# Reading a minibinder's interface with a four helix bundle protein

The starting design is a 73-residue minibinder that lays a loop and its first helix against the helices of its target, a four helix bundle protein from Candidatus Magasanikbacteria.

Target: MQDYHNLKLWKESLEFVKLVYRLVKMFPADEMYGLTSQLRRAAVSVMANVVEGRGKKTDKDFLKFLYISNGSLNECQCYFELAKELDYISEKQFDFIYKKSKEVGFLLYKLINSLSLQGQ

Starting design: SNEDAFNPEAPISDDELMEVVLDVMLYQARKKGVTSEEGIQRLIGIMRQVAKDHGVDQKVLEKYIAKFLEKLQ

This is the structural model for those sequences.
């Protein structure tokens, strides 16, 4: 019934945030309070809302936080595209981090679908 | 160079891991308005569990717990 850890989603989200933190070190220093800050916050929100949702009593409440997490992940993807367009990261670096974000997104999708279909 | 700074294959260091964990705990504490000792200790408990699961050096863990408490106030 309940997955105490959601270990794979937790682990992949942590790995994703670590990779984002390494990636933003590539950004110019004048982005410190701009794009760097916004991307770090969005990435943290992905992981934080997965953790927050795990503490909820009902699947409905858990789903609410998973949707927030997924929205933050989409925000990260937009920032990755912008970083590539501004030449802050290479195409190879973009492809890598974008693929990692899609892996997290797939895990979120699977969990959201599993919880949405329970009781049917 | 910038490419050298982004090495996805490098193992995560204790400090890298705990910096992410710190920011996640601060995000949760601030968003939920956590001010009670019980709530703060619950978040610290999560930090300890993650550190245990990844074999983080105890001195590094204690450094980041101290940072967590400082940044809350």

In the binder's loop, Phe6 nestles among the target's Leu19, Arg22, Leu23, Met26, Gln93 and Phe96. Along the first helix, Val20, Val24 and Tyr27 cover a largely nonpolar stretch of the target.

All structures and binding effects here are computed, not measured. Each mutant is made from the current lead, the best design so far.

## N2H/V20R/H54I

Q: Binder Val20 rests on target Leu14, Val17 and Tyr21, while Asn2 and His54 only graze the target. How does predicted binding shift, if at all, with N2H/V20R/H54I?

A: It shifts sharply downward, and no reliable pose emerges. Burying arginine's charge in a nonpolar patch is a plausible cause, though it is not tested alone.

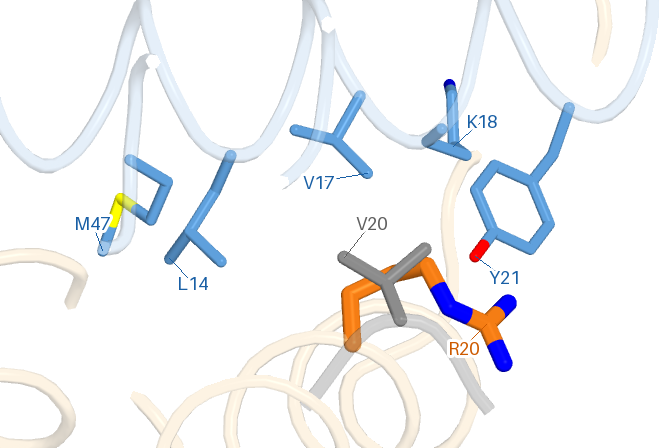
V20R, with the old side chain gray, the new one orange, and target residues including Leu14, Val17 and Tyr21 blue. In every panel, a dashed line is a polar contact in that particular model; the text follows the consensus of the predictions, so the two can differ.

## Y27L

Q: Binder Tyr27 covers target Val44, Ser45 and Ala48, hydrogen bonding to Ser45. With Y27L as the only difference, would modelled binding remain the same?

A: No, it would decrease. Leucine keeps only the Val44 contact, suggesting that it takes a broad ring to span this surface.

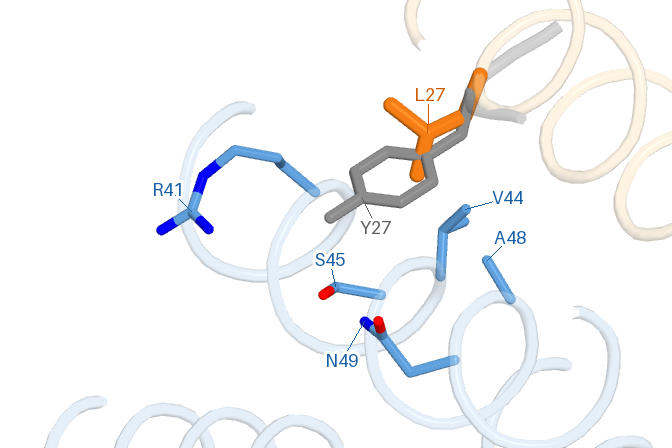
Y27L beside target Val44, Ser45 and Ala48.

## N7D/A10R/Y27F

Q: Binder Asn7 and Ala10 hydrogen bond through their backbones to target Arg22, and Tyr27 bonds to target Ser45. Is N7D/A10R/Y27F a weaker or stronger predicted partner?

A: Apparently neither, so the lead stands. The backbone bonds survive, though the new arginine nears Arg22's like charge. Phenylalanine preserves the ring's packing, hinting that the hydroxyl is dispensable.

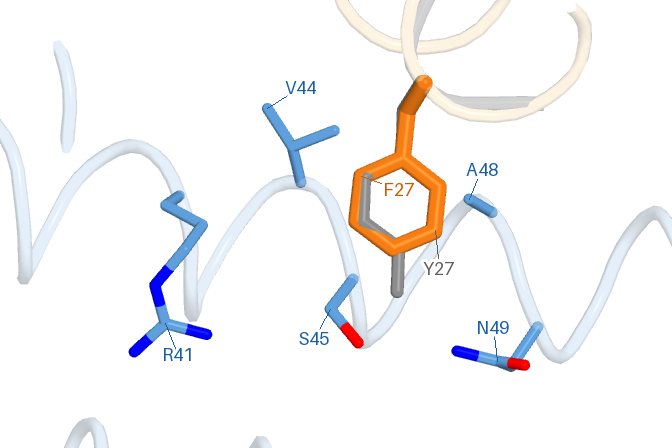
Y27F beside target Val44, Ser45 and Ala48.

## L17F/V24I/K32H

Q: Consider L17F/V24I/K32H. Binder Leu17 meets target Leu14, Val24 meets target Met47 and Ala48, and Lys32 pairs with target Glu52. Does this mutant raise, lower or preserve computed binding?

A: Lowers it. Histidine trades the salt bridge for a hydrogen bond, although binder Lys31 now pairs with Glu52. The two enlarged nonpolar residues find no new partners and may fit less comfortably.

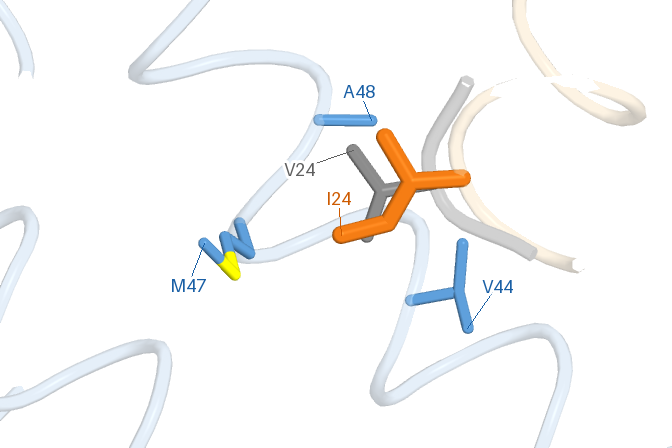
V24I near target Val44, Met47 and Ala48.

## E3A/E19A/Y27F

Q: Binder Glu3 skims the target, Glu19 touches target Tyr21 and pairs with Arg40, and Tyr27 bonds to target Ser45. Is predicted binding better after E3A/E19A/Y27F, or not?

A: It's worse. Phenylalanine also reaches target Arg41, but neither alanine makes lasting contact, and binder Asp23 loses Arg40 too. The missing salt bridges may contribute.

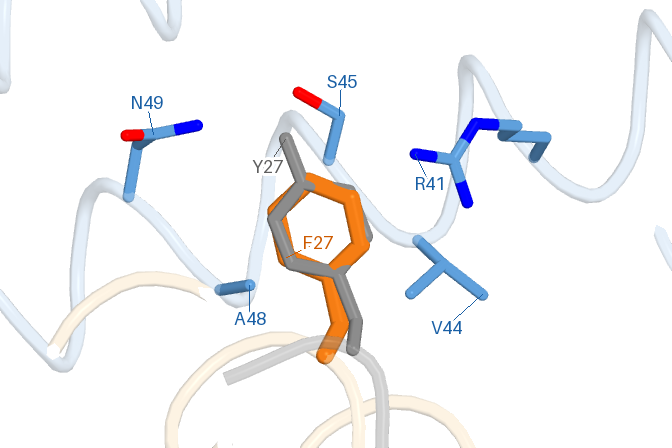
Y27F near target Arg41, Val44, Ser45 and Ala48.

## A5P/Y27F/I46A

Q: Binder Ala5 brushes target Met26, Tyr27 covers target Val44, Ser45 and Ala48, and Ile46 has no lasting contact. How does modelled binding shift with A5P/Y27F/I46A?

A: It shifts upward, and this mutant becomes the current lead. Pro5 settles against target Lys25 and Met26, Phe27 retains the ring's packing, and Ala46 stays clear. The added loop contact may help, but no mutation can be credited alone.

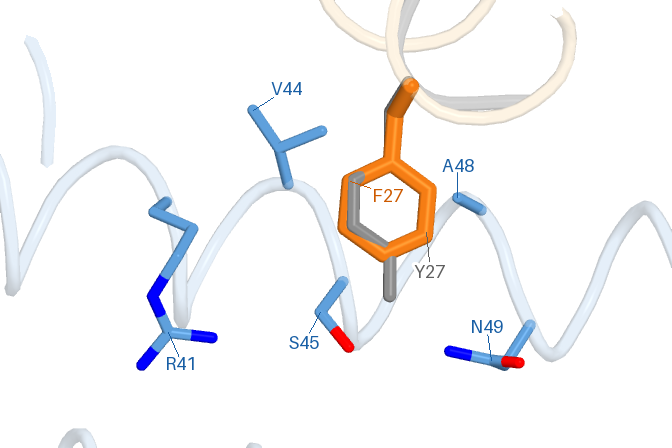
Y27F alongside target Val44, Ser45 and Ala48.

## F6L

Q: Binder Phe6 fills the site lined by target Leu19, Arg22, Leu23, Met26, Gln93 and Phe96. With F6L alone, would predicted binding remain the same?

A: No, it would fall steeply. Leucine misses Arg22 and Met26, and binder Asn7 and Ala10 lose their backbone bonds to Arg22. The ring probably positions the surrounding loop.

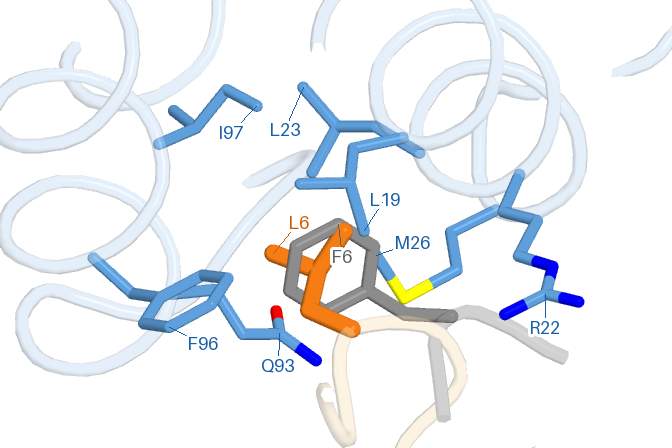
F6L among target Leu19, Arg22, Leu23, Met26 and Phe96.

## D23N

Q: Binder Asp23 hydrogen bonds to target Tyr21 and pairs with Arg40. Is D23N expected to be a weaker or stronger partner?

A: Weaker, it appears. Asparagine keeps the Tyr21 bond, but the salt bridge disappears, as does binder Glu19's bridge to Arg40. Since the shape hardly changes, lost charge is the likely cause.

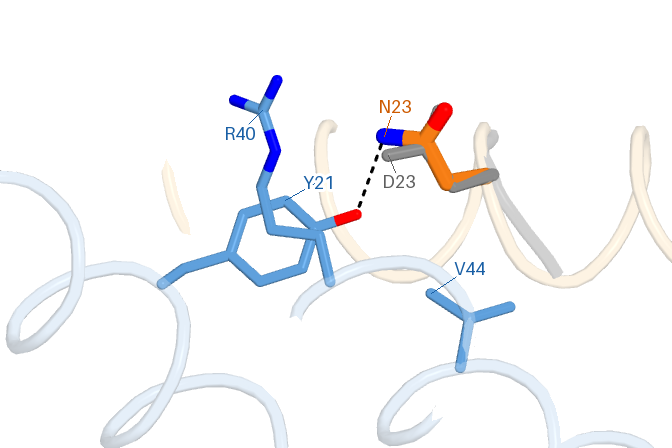
D23N near target Tyr21, Arg40 and Val44.

## D4N

Q: Consider D4N, where binder Asp4 only grazes target Met26 and Gln93. Does it raise, lower or preserve predicted binding?

A: Lowers it. Asparagine still brushes Gln93, and such faint contacts do not explain the drop.

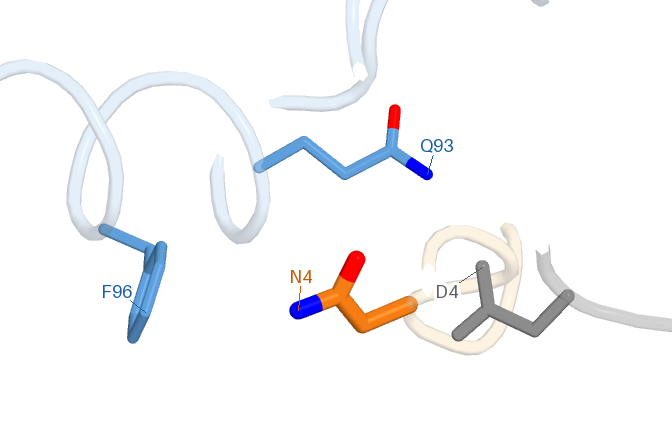
D4N near target Gln93 and Phe96, with the old binder overlaid on the new pose.

## F6A/P11M/L17M

Q: Binder Phe6 fills its site, Pro11's backbone bonds to target Arg22, and Leu17 meets target Leu14. Is computed binding better after F6A/P11M/L17M, or not?

A: It's far worse, with no dependable pose. Removing the ring is the main suspect, given F6L, though either methionine could contribute.

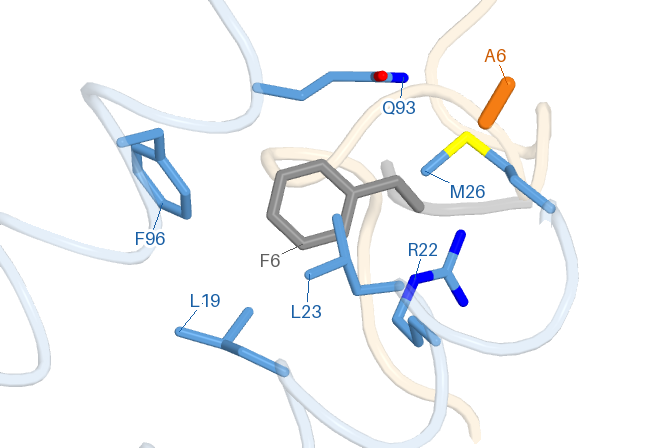
F6A among target Leu19, Leu23, Met26 and Phe96.

## F6L/F27L/Q28E

Q: Binder Phe6 and Phe27 lie against target patches around Leu23 and Val44, respectively, and Gln28 bonds to target Ala48's backbone. How does predicted binding shift with F6L/F27L/Q28E?

A: Far downward, and the binder cannot be placed reliably. Leucine was already unfavorable at each ring position separately, so glutamate's share is unclear.

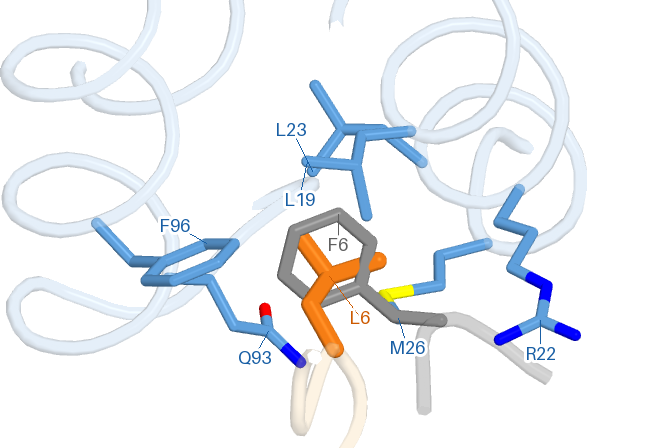
F6L beside target Leu19, Arg22, Leu23 and Phe96.

## I12V/E16G/K32R

Q: Binder Ile12 touches target Lys18, Glu16 pairs with target Arg22, and Lys32 leans on target Glu52. With I12V/E16G/K32R, would modelled binding remain the same?

A: No, it would decrease greatly. Valine keeps its contact and arginine forms a salt bridge with Glu52, but glycine abandons Arg22. That loss, plus glycine's tendency to loosen helices, may be responsible.

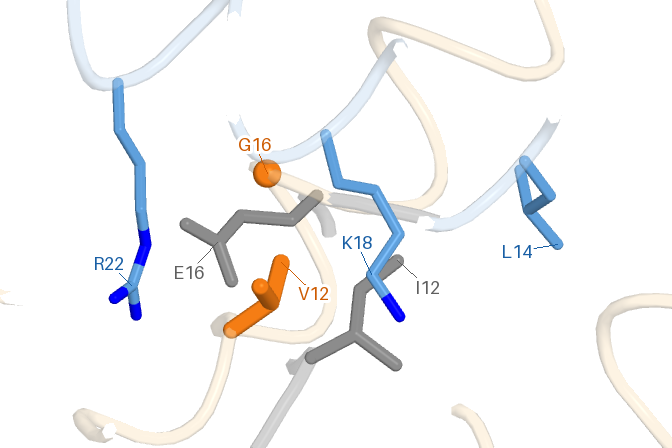
I12V/E16G near target Leu14, Lys18 and Arg22.

## Q28I/K31M/A46I

Q: Binder Gln28 bonds to target Ala48's backbone, Lys31 bonds to target Asn49, and Ala46 stays clear. Is Q28I/K31M/A46I a weaker or stronger predicted partner?

A: Stronger, it appears, and it becomes the current lead. Ile28 lies against target Ala48, Val51 and Glu52, while Met31 and the restored Ile46 make glancing contact. Binder Arg42 pairs with Glu52. These gains may outweigh the loss of the salt bridges to target Arg40.

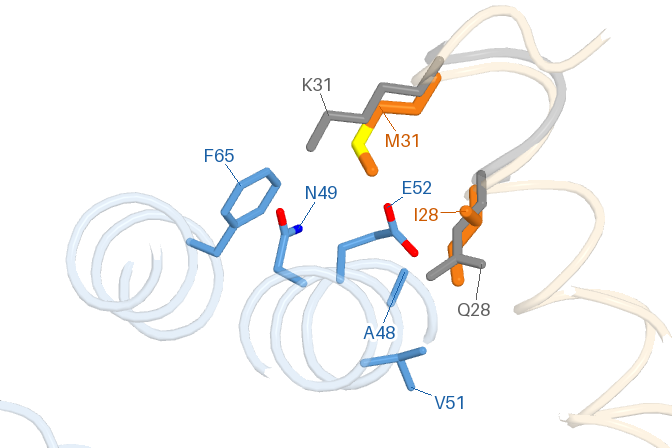
Q28I/K31M near target Ala48, Asn49, Val51 and Glu52.

## K32S

Q: Consider K32S, with binder Lys32 now close to target Lys56. Does it raise, lower or preserve computed binding?

A: Raises it, so the mutation is carried forward. Serine hydrogen bonds to target Glu52, and binder Met31 settles onto target Asn49. Relieving repulsion between the lysines probably helps too.

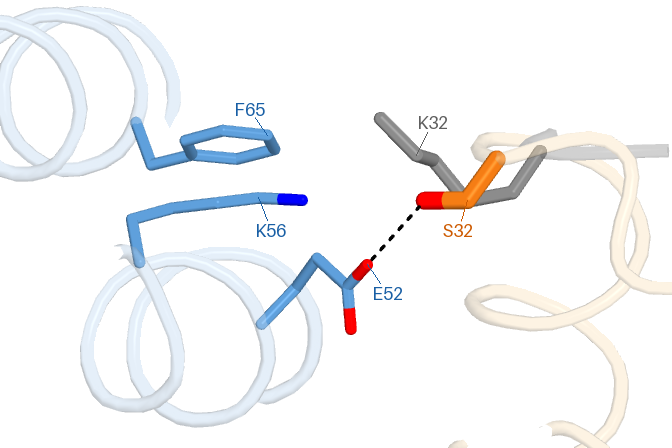
K32S near target Glu52, Lys56 and Phe65.

## P5L/N7P/I46T

Q: Binder Pro5 rests on target Lys25 and Met26, Asn7's backbone bonds to target Arg22, and Ile46 skims target Trp10 and Val51. Is predicted binding better after P5L/N7P/I46T, or not?

A: It's worse. Pro7 keeps the backbone bond and Thr46 meets Trp10, but Leu5 leaves Met26, and binder Asp4 loses a hydrogen bond to target Gln93. The loop may sit less snugly.

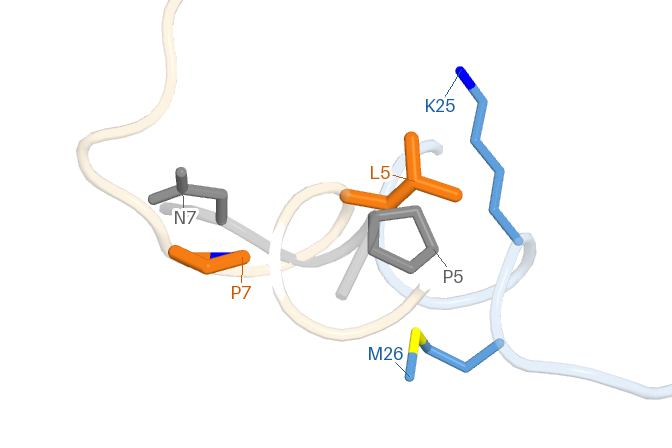
P5L/N7P near target Lys25 and Met26.

## P5R

Q: Binder Pro5 still lies against target Lys25 and Met26. How does modelled binding shift, if at all, with P5R?

A: It doesn't shift appreciably, and the current lead stays. Arginine retains the Met26 contact, which may matter more than proline's rigidity.

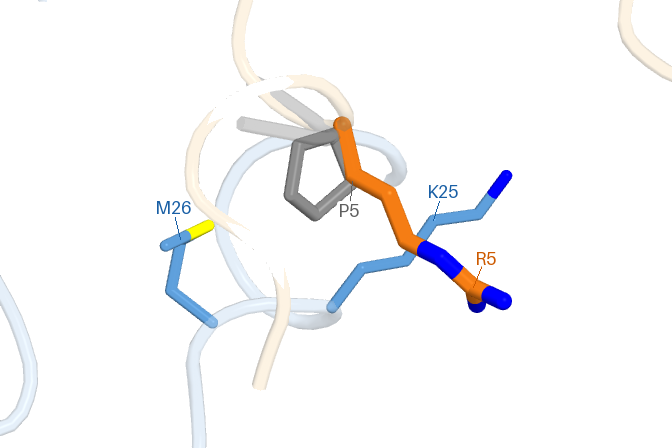
P5R near target Lys25 and Met26.

## What this target wants

The best design overall carries A5P/Y27F/Q28I/K31M/K32S. It is predicted to bind far better than the start, with a confidently modelled interface.

Final design: SNEDPFNPEAPISDDELMEVVLDVMLFIARMSGVTSEEGIQRLIGIMRQVAKDHGVDQKVLEKYIAKFLEKLQ

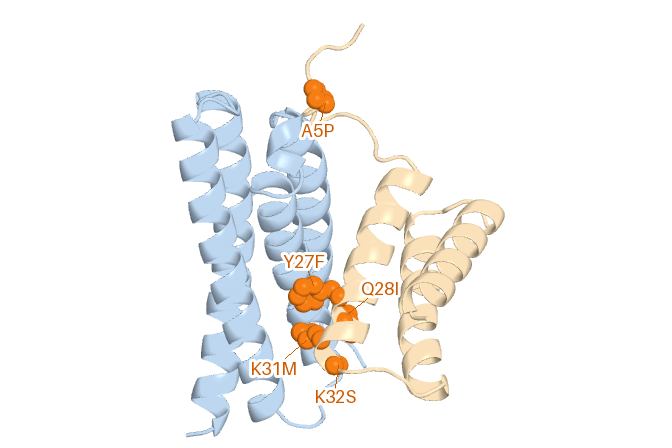
The final complex, with the target pale blue, the binder pale orange, and side chains that differ from the start as orange spheres.

The predictions favor two aromatic anchors on the binder: Phe6 in the site around target Leu23 and Phe96, and a ring at position 27 across target Val44, Ser45 and Ala48. They also favor holding target Arg22 with the loop backbone and an acidic residue at 16, and reaching target Met26 from position 5.

Along the binder's helix, the favored design has aliphatic residues at 17, 20, 24 and 28, with a small, neutral hydrogen bond partner for target Glu52 at 32. Aspartate is preferred to asparagine at 4 and 23, although salt bridges to target Arg40 are not indispensable.

The predictions argue against replacing either ring with leucine or placing positive charge close to target Lys56. Arginine at binder position 20 and glycine at 16 also look risky, though each appears only alongside other mutations.